# Substitutions in an antibody Fv designed against a PadR family regulator

The target is a DNA-binding PadR family transcriptional regulator from Actinomycetes, possibly a single domain of it.

Target sequence: MEKLGRVGKATLDVLDALANAEEDQHGFALAKQVGRPTGSIYPALSRLEEAGWLESYWAEPAPEGRPRRRLYHLTEEGRQAAHELLSEKRSIAARKSVGKRSVPAFPGLVES

Starting Fv, numbered sequentially along each chain: VH: EVQLVESGGGLVQPGGSLRLSCAASEFLSDKGPSSWVRQAPGKGLEWVSVIFPGGTTFYADSVKGRFTISRDNSKNTLYLQMNSLRAEDTGVYYCARDKSAHKDYWGQGTLVTVSS VL: DIQMTQSPSSLSASVGDRVTITCQASQDIGNLLNWYQQKPGKAPKLLIFDASLLATGVPSRFSASGSGTDFTFTISSLQPEDIATYYCHQAYTNLDTFGQGTRLEIK

Here is the predicted structure of the unmutated complex.
């Protein structure tokens, strides 16, 4: 499994959705769940799969008249790495949120 | 890197039979469909048959009832049994297997010639 | 069955040219369309999946767009190694269908 370079928000959202999914997900469902267009989701899925964080496969044959579905899930290694990455990002966001307390409107003495 | 190798092609008379094999160089998960695709000389690609991970199969109308796709996961091998061969079945037969949405594997092809 | 119609059937162009190939499906297939390259004597190679996304290792001069029934494949700057036949391929149904192919030659 390869380490990722810089990780964009779309990639983090995909990892979060897959890490919390109860079942394997198709790309359209992921896009809808994370509120992003498919054009931003599929490149993230492609990069993650090339790096070994996730795998994809075709679901069971589609019923007549319905599209085939490609399903995605985190690999065992990818799930562990996603958990670590997401935990680190949440910790950073929590520190940033706490550290960004409002400066009082009063001039002179500022307490944070 | 996965490599797919087809074998079993050759010259056969109309009405004859051949069995094609496609061996993979390493284990391929049974999570994706496996397919046979053929190409008549100077013609385009034709998807012939597919087997899904659960064992469900589909066939082009031109081969239904004559061809049977199967897979032996313990040998990492895909098969195509071709019966009642006709001249129009002549062509190069490729096996194809998905790794992912953005990556698949194809063999080099094996030539089947059906001729009197 | 879904019919896939490519245009043109053959094409000659010079190195550096922009090349465009179109594909039309007989019914709405969403974005479930791929583009394959086949060089003489070789197996097909996946270039584009899901109508617009580059497959692994494919150079950025290749691109594609479309959805529904009308799809376009583009080589932005033709290279000598791009001599091949190009196929569109629908993955909407359980048994795939290819277009008839577009033979691309260098002038």
């Amino acid at each position: 499994m390869e380490k990722l370079g810089r990780v964009g928000k779309a990639t983090l959202d995909v990892l979060d959705a897959l890490a919390n999914a109860e079942e394997d997900q198709h790309g359209f469902a992921l896009a809808k769940q994370v509120g992003r267009p498919t054009g931003s989701i599929y490149p993230a899925l492609s990069r993650l799969e090339e790096a070994g964080w996730l795998e994809s496969y075709w679901a069971e044959p589609a019923p007549e008249g319905r599209p085939r579905r490609r399903l995605y899930h985190l690999t065992e290694e990818g799930r562990q790495a996603a958990h670590e990455l997401l935990s680190e990002k949440r910790s950073i966001a929590a520190r940033k949120s706490v550290g960004k307390r409002s400066v009082p409107a009063f001039p002179g003495l500022v307490e944070s | 890197e996965v490599q797919l190798v087809e074998s079993g092609g050759g010259l056969v008379q109309p009405g004859g039979s051949l069995r094609l094999s496609c061996a993979a160089s390493e284990f391929l998960s049974d999570k994706g469909p496996s397919s046979w695709v053929r190409q008549a000389p100077g013609k385009g690609l034709e998807w012939v048959s597919v087997i899904f991970p659960g064992g469900t199969t589909f066939y082009a109308d031109s081969v239904k009832g004559r061809f049977t796709i199967s897979r032996d996961n313990s040998k990492n091998t895909l098969y195509l049994q071709m019966n009642s061969l006709r001249a129009e079945d002549t062509g190069v037969y490729y096996c194809a297997r998905d790794k992912s949405a953005h990556k698949d594997y194809w063999g080099q092809g094996t030539l089947v010639t059906v001729s009197s | 069955d879904i019919q896939m119609t490519q245009s043109p059937s053959s094409l000659s162009a010079s190195v550096g040219d922009r090349v465009t190939i179109t594909c039309q499906a007989s019914q709405d297939i969403g974005n479930l369309l791929n583009w394959y390259q086949q060089k003489p004597g070789k197996a097909p190679k996946l270039l584009i999946f899901d109508a617009s996304l580059l497959a692994t290792g494919v150079p950025s001069r290749f691109s594609a767009s479309g959805s529904g029934t009308d799809f376009t494949f583009t080589i932005s700057s033709l290279q000598p190694e791009d001599i091949a036949t190009y196929y569109c391929h629908q993955a909407y149904t359980n048994l795939d269908t290819f277009g008839q192919g577009t033979r691309l030659e260098i002038k």

Every structure and binding outcome described here comes from computational prediction rather than measurement.

## Trial 1. CDR-H3 and CDR-L3

Our model estimates that heavy His102Asn with light Tyr92Phe/Thr93Ser leaves binding about the same. Heavy Asn102 trades packing on target Glu49 and Glu50 for a hydrogen bond to target Ser46. Light Phe92 loses a hydrogen bond to target Gly65 but packs along that loop, and both light positions keep their backbone bonds to target Arg68. The starting design remains the running best.

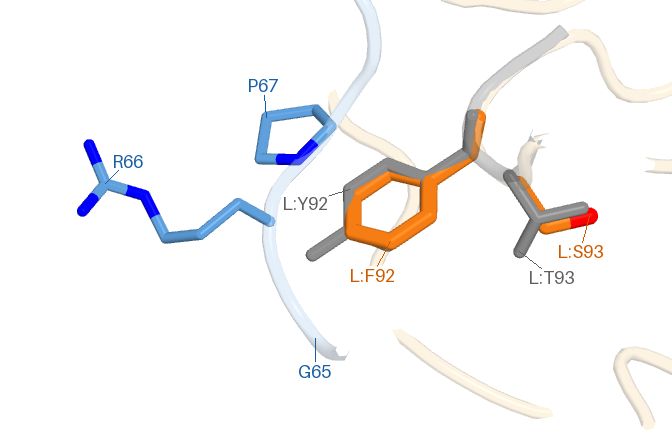
Light Tyr92Phe/Thr93Ser, with old side chains gray, new ones orange, and target Gly65, Arg66 and Pro67 blue. These views use one predicted model apiece and draw its polar contacts as dashes; the text goes by what most predictions agree on, which may be fewer bonds.

## Trial 2. CDR-L2 and CDR-L3

Light Asp50Asn/Leu53Tyr/Asn94Thr, placed in the running best, seems unfavorable to predicted binding. Originally, light Asp50 grazes target Tyr42, light Leu53 rests on target Tyr42 and Pro43, and light Asn94 contacts target Pro61 and hydrogen-bonds to the Ala62 backbone. The variant has no reliable pose, and no single substitution can be blamed.

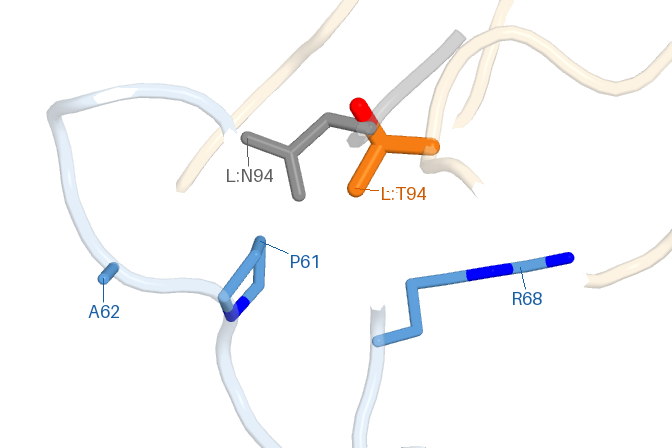
Light Asn94Thr beside target Pro61, Ala62 and Arg68.

## Trial 3. CDR-H2

When heavy Gly54Leu is introduced into the running best, predicted binding weakens. The glycine makes no consistent target contact here and the variant cannot be placed confidently, so contacts do not explain the loss.

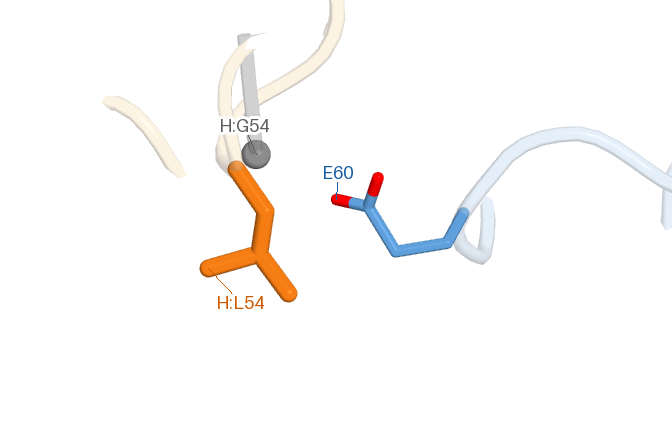
Heavy Gly54Leu near target Glu60.

## Trial 4. CDR-H2

Our model estimates that heavy Phe58His diminishes binding. The phenylalanine lies against target Pro61, while the variant's pose is uncertain. A smaller, more polar ring may be a poorer partner for the nonpolar proline.

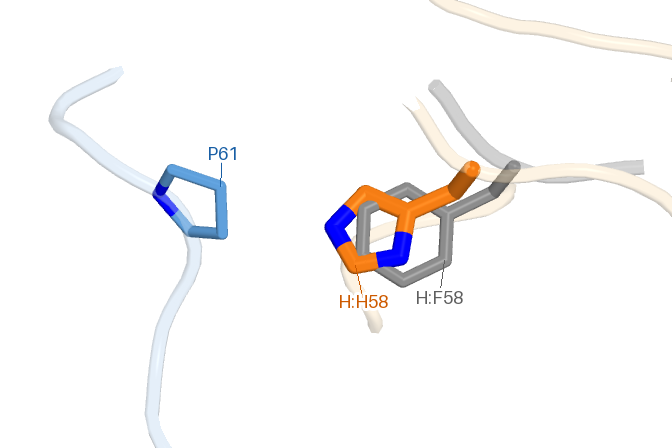
Heavy Phe58His beside target Pro61.

## Trial 5. CDR-H1, CDR-H3 and CDR-L3

Heavy Gly32Leu/Ala101Glu with light Ala91Met appears unfavorable to modelled binding. Beforehand, heavy Gly32 brushes target Tyr57, heavy Ala101 contacts target Ser56 and Arg70, and light Ala91 sits against target Trp58. No dependable pose emerges afterward. All three substitutions add bulk, so crowding is a possible cause.

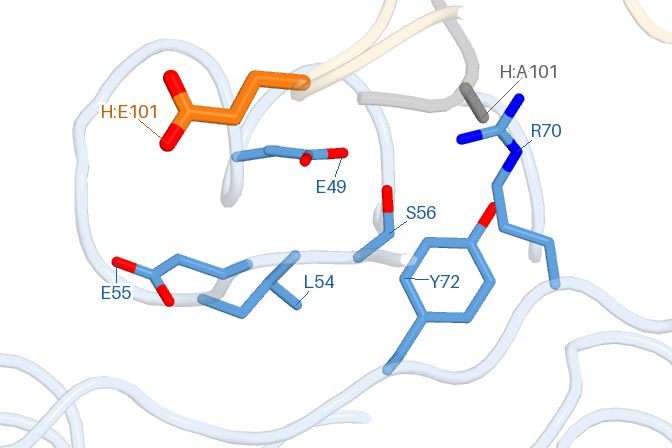
Heavy Ala101Glu, with the variant laid onto the earlier pose, near target Glu49, Ser56 and Arg70.

## Trial 6. CDR-H2

When heavy Phe52Leu enters the running best, binding is predicted to weaken. The original ring meets target Pro61, and the variant has no well-defined placement. Leucine is also hydrophobic, which suggests that ring shape or size matters here.

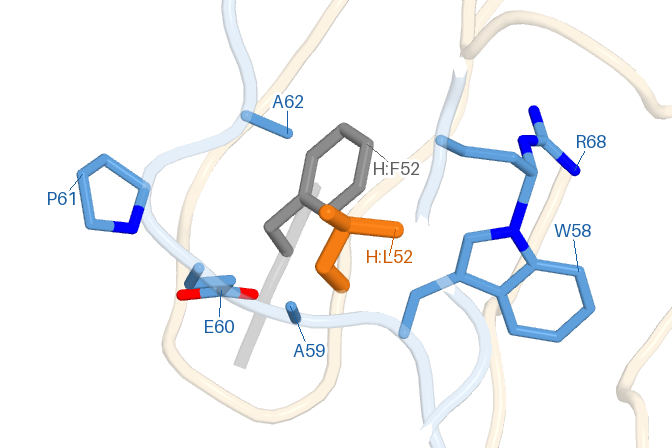
Heavy Phe52Leu near target Trp58, Pro61 and Arg68.

## Trial 7. CDR-H2, CDR-L1 and CDR-L2

Our model estimates that heavy Phe58Tyr with light Asn31Ser/Thr56Ser reduces binding. In the running best, heavy Phe58 contacts target Pro61, light Asn31 skims target Tyr42, and light Thr56 leans on target Glu50. The new contacts cannot be modelled reliably, leaving the cause unresolved.

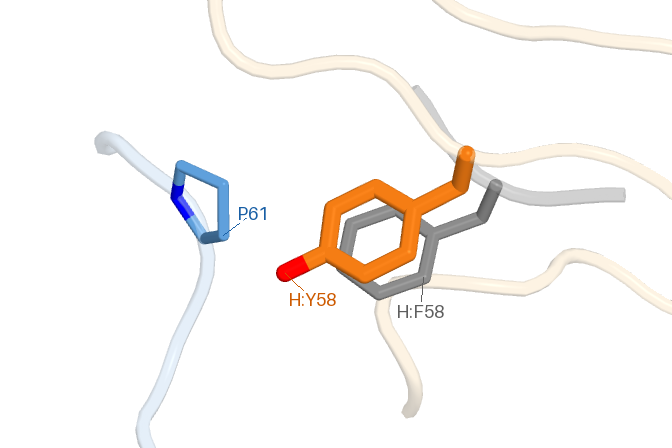
Heavy Phe58Tyr beside target Pro61.

## Trial 8. CDR-H2

It seems that heavy Phe52Tyr, placed in the running best, favors predicted binding. The ring stays on target Pro61, adds packing against target Trp58, and now carries a hydroxyl suited to its new hydrogen bond with target Arg68. These gains apparently outweigh a lost hydrogen bond between heavy Asp98 and target Trp58. The substitution is carried forward.

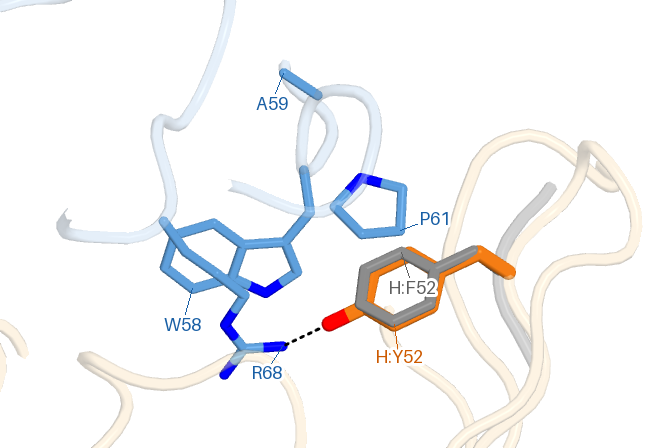
Heavy Phe52Tyr with target Trp58, Pro61 and Arg68.

## Trial 9. CDR-H2

When heavy Tyr52Ser is introduced, predicted binding weakens greatly and the pose becomes uncertain. Serine retains a hydroxyl but is probably too short to reach target Arg68 or to cover Trp58 and Pro61 as tyrosine does. Heavy Tyr52 stays.

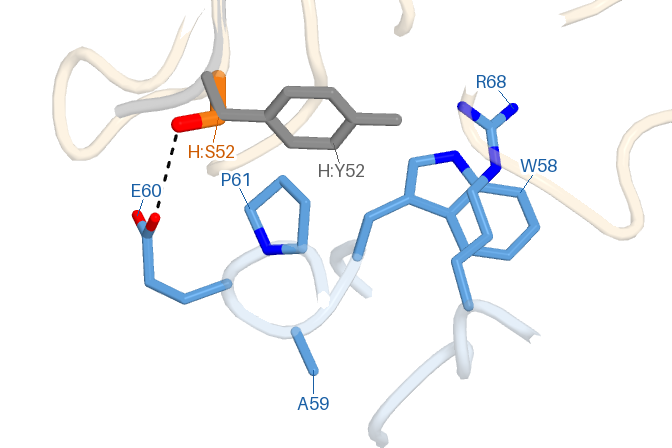
Heavy Tyr52Ser with target Trp58, Pro61 and Arg68.

## Trial 10. CDR-L3

Our model estimates that light Ala91Ser/Tyr92Trp/Thr93Ser boosts binding. All three positions keep their backbone hydrogen bonds to target Arg68, and light Ser91 still meets target Trp58. In the running best, light Tyr92 packs only against target Pro67, whereas tryptophan also covers Gly65 and Arg66. The broader ring may help, although its effect is not isolated. All three substitutions are carried forward.

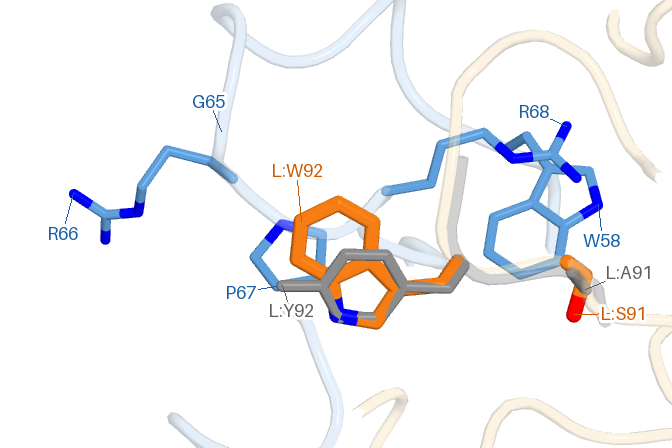
Light Ala91Ser/Tyr92Trp with target Trp58 and Gly65 through Arg68.

## Trial 11. CDR-H1

Heavy Gly32Lys, placed in the running best, seems unfavorable to computed binding. Where glycine has no stable contact, lysine forms a salt bridge with target Glu49 and a hydrogen bond to the target Ser56 backbone. Heavy His102 also gains interactions with target Ser46 and Glu50. These gains do not explain the decline, which might reflect a loop that prefers glycine.

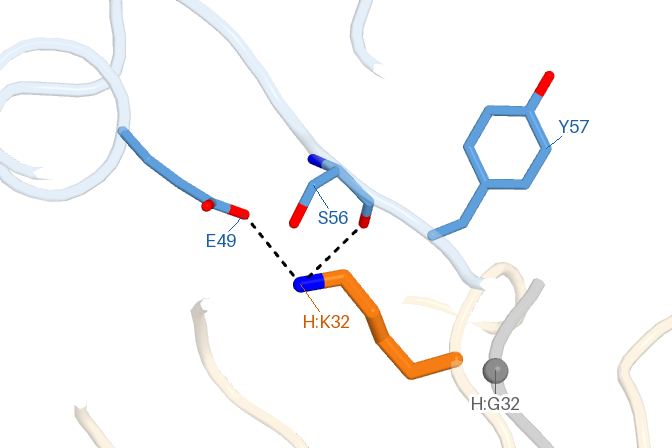
Heavy Gly32Lys with target Glu49, Ser56 and Tyr57.

## Trial 12. The heavy-chain CDRs

When heavy Pro33Leu/Gly54Arg/Ser100Ile is introduced, modelled binding weakens. Heavy Leu33 retains contact with target Trp58, while heavy Arg54 packs against target Glu60 but loses the backbone hydrogen bond to it. Heavy Ile100 extends contact from target Glu49 to Glu50, and light Asn94 gains a backbone bond to target Arg68. The lost bond, or a nonpolar side chain against acidic residues, could be responsible.

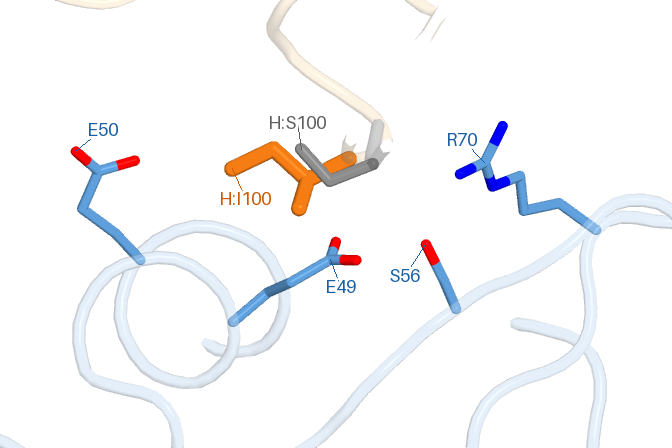
Heavy Ser100Ile near target Glu49, Glu50, Ser56 and Arg70.

## Trial 13. CDR-H3, CDR-L2 and CDR-L3

Our model estimates that heavy Asp98Ser with light Leu53Val/Asp96Asn sharply diminishes binding. The salt bridge from heavy Asp98 to target Arg70 becomes a hydrogen bond, and that from light Asp96 to target Arg68 becomes a glancing contact. Light Val53 keeps target Tyr42 but loses Pro43, and heavy-chain packing on target Glu49, Glu50 and Tyr57 also recedes. Losing charge pairing is plausibly costly, but cannot be separated from shortening the leucine.

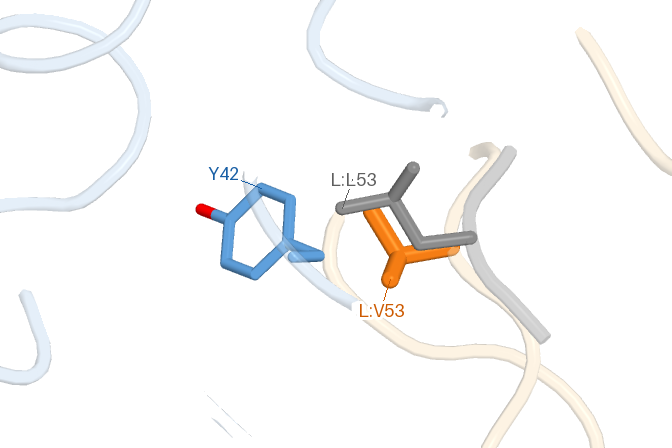
Light Leu53Val near target Tyr42, with the old binder laid onto the new pose.

## Trial 14. CDR-H2

Heavy Phe58Lys appears unfavorable to predicted binding. Lysine still touches target Pro61, but heavy Tyr52 loses packing on target Arg68 and light Leu53 leaves target Tyr42. New contacts, including a salt bridge from heavy Lys31 to target Asp24, apparently do not compensate. As with histidine, a more polar replacement seems to suit this site less well.

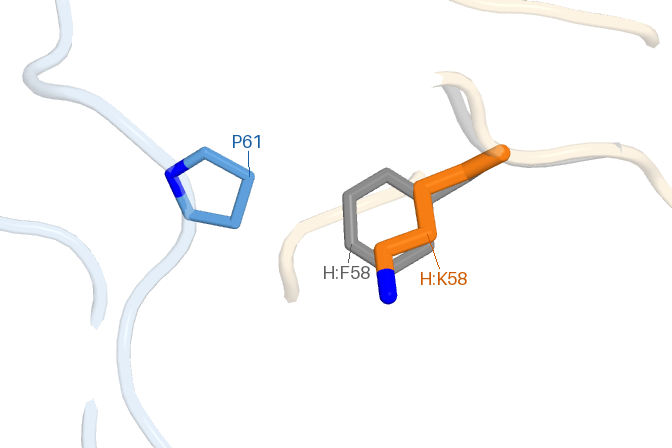
Heavy Phe58Lys beside target Pro61, with the old binder laid onto the new pose.

## Trial 15. CDR-H2, CDR-L1 and CDR-L2

When heavy Gly54Leu and light Leu33Phe/Ser52Thr are introduced, predicted binding improves. Heavy Leu54 keeps the backbone hydrogen bond to target Glu60 and adds packing against it. Neither light position steadily touches the target before or after, though neighboring light Leu32 gains contact with target Trp58. Because heavy Gly54Leu alone fares worse in trial 3, either its effect depends on its surroundings or the light substitutions supply the gain. All three are carried forward.

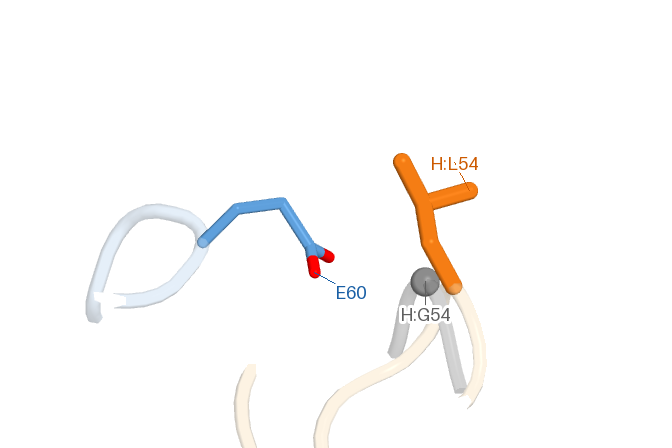
Heavy Gly54Leu beside target Glu60.

## Trial 16. CDR-L2

Our model estimates that light Leu53Ile greatly diminishes binding. Leucine rests on Tyr42 and Pro43 in a target helix, whereas isoleucine only grazes target Ser46. The side chains are isomers, so branching nearer the backbone probably spoils the fit.

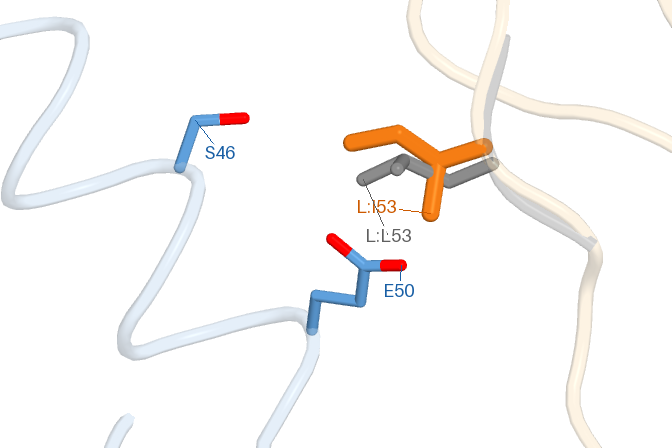
Light Leu53Ile near target Ser46 and Glu50, with the old binder laid onto the new pose.

## Trial 17. CDR-H2

It seems that heavy Pro53Gly, placed in the running best, is unfavorable to predicted binding. Proline scarcely reaches target Glu60, while glycine forms a backbone hydrogen bond to it, and heavy Ser100 gains one to target Arg70. The contacts do not account for the loss, but proline may usefully stiffen the loop.

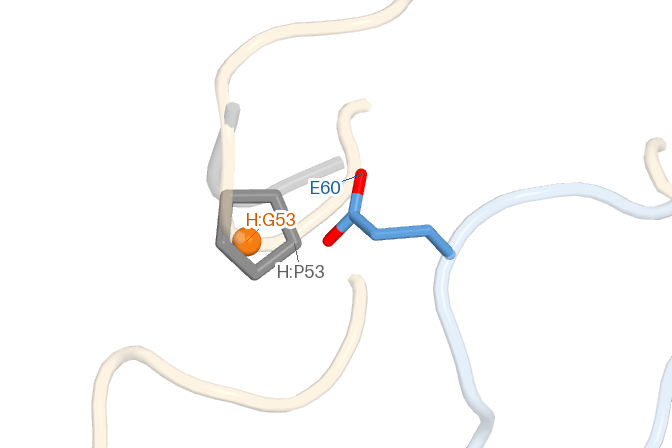
Heavy Pro53Gly beside target Glu60.

## The overall best design

The design from trial 15 is the overall best, with a confidently modelled interface and far better predicted binding than the start. It carries heavy Phe52Tyr/Gly54Leu and light Leu33Phe/Ser52Thr/Ala91Ser/Tyr92Trp/Thr93Ser.

Final Fv: VH: EVQLVESGGGLVQPGGSLRLSCAASEFLSDKGPSSWVRQAPGKGLEWVSVIYPLGTTFYADSVKGRFTISRDNSKNTLYLQMNSLRAEDTGVYYCARDKSAHKDYWGQGTLVTVSS VL: DIQMTQSPSSLSASVGDRVTITCQASQDIGNLFNWYQQKPGKAPKLLIFDATLLATGVPSRFSASGSGTDFTFTISSLQPEDIATYYCHQSWSNLDTFGQGTRLEIK

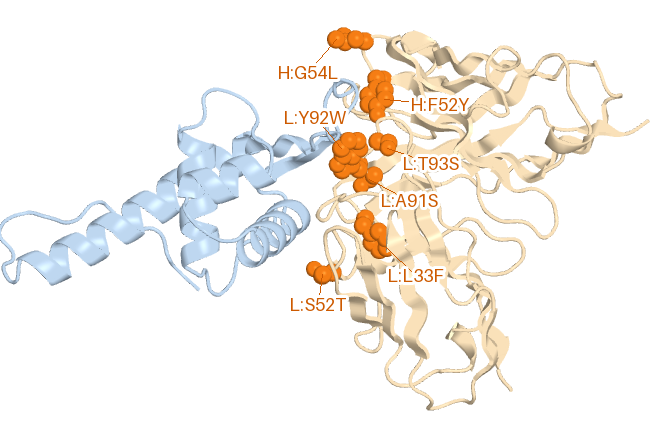
The final complex, with the target pale blue, the binder pale orange, and side chains that differ from the start as orange spheres.

## What the target wants from a binder

The predictions favor aromatic side chains along the target stretch from Trp58 to Arg68. Heavy Tyr52 has the clearest support, combining packing on target Pro61 with a hydrogen bond to target Arg68. Heavy Phe58 meets the same proline. Light Trp92 over target Gly65 to Pro67, and heavy Leu54 against target Glu60, are favored only as parts of combined substitutions.

The favored designs also pair heavy Asp98 and light Asp96 with target Arg70 and Arg68, respectively, preserve the CDR-L3 backbone bonds to target Arg68, and keep light Leu53 on target Tyr42 and Pro43.

The predictions argue against removing the ring at heavy 52, more polar residues at heavy 58, isoleucine and possibly valine at light 53, and, less certainly, neutralizing the two aspartates. They also disfavor heavy Gly32Lys and Pro53Gly, where additional polar contacts accompany weaker predicted binding.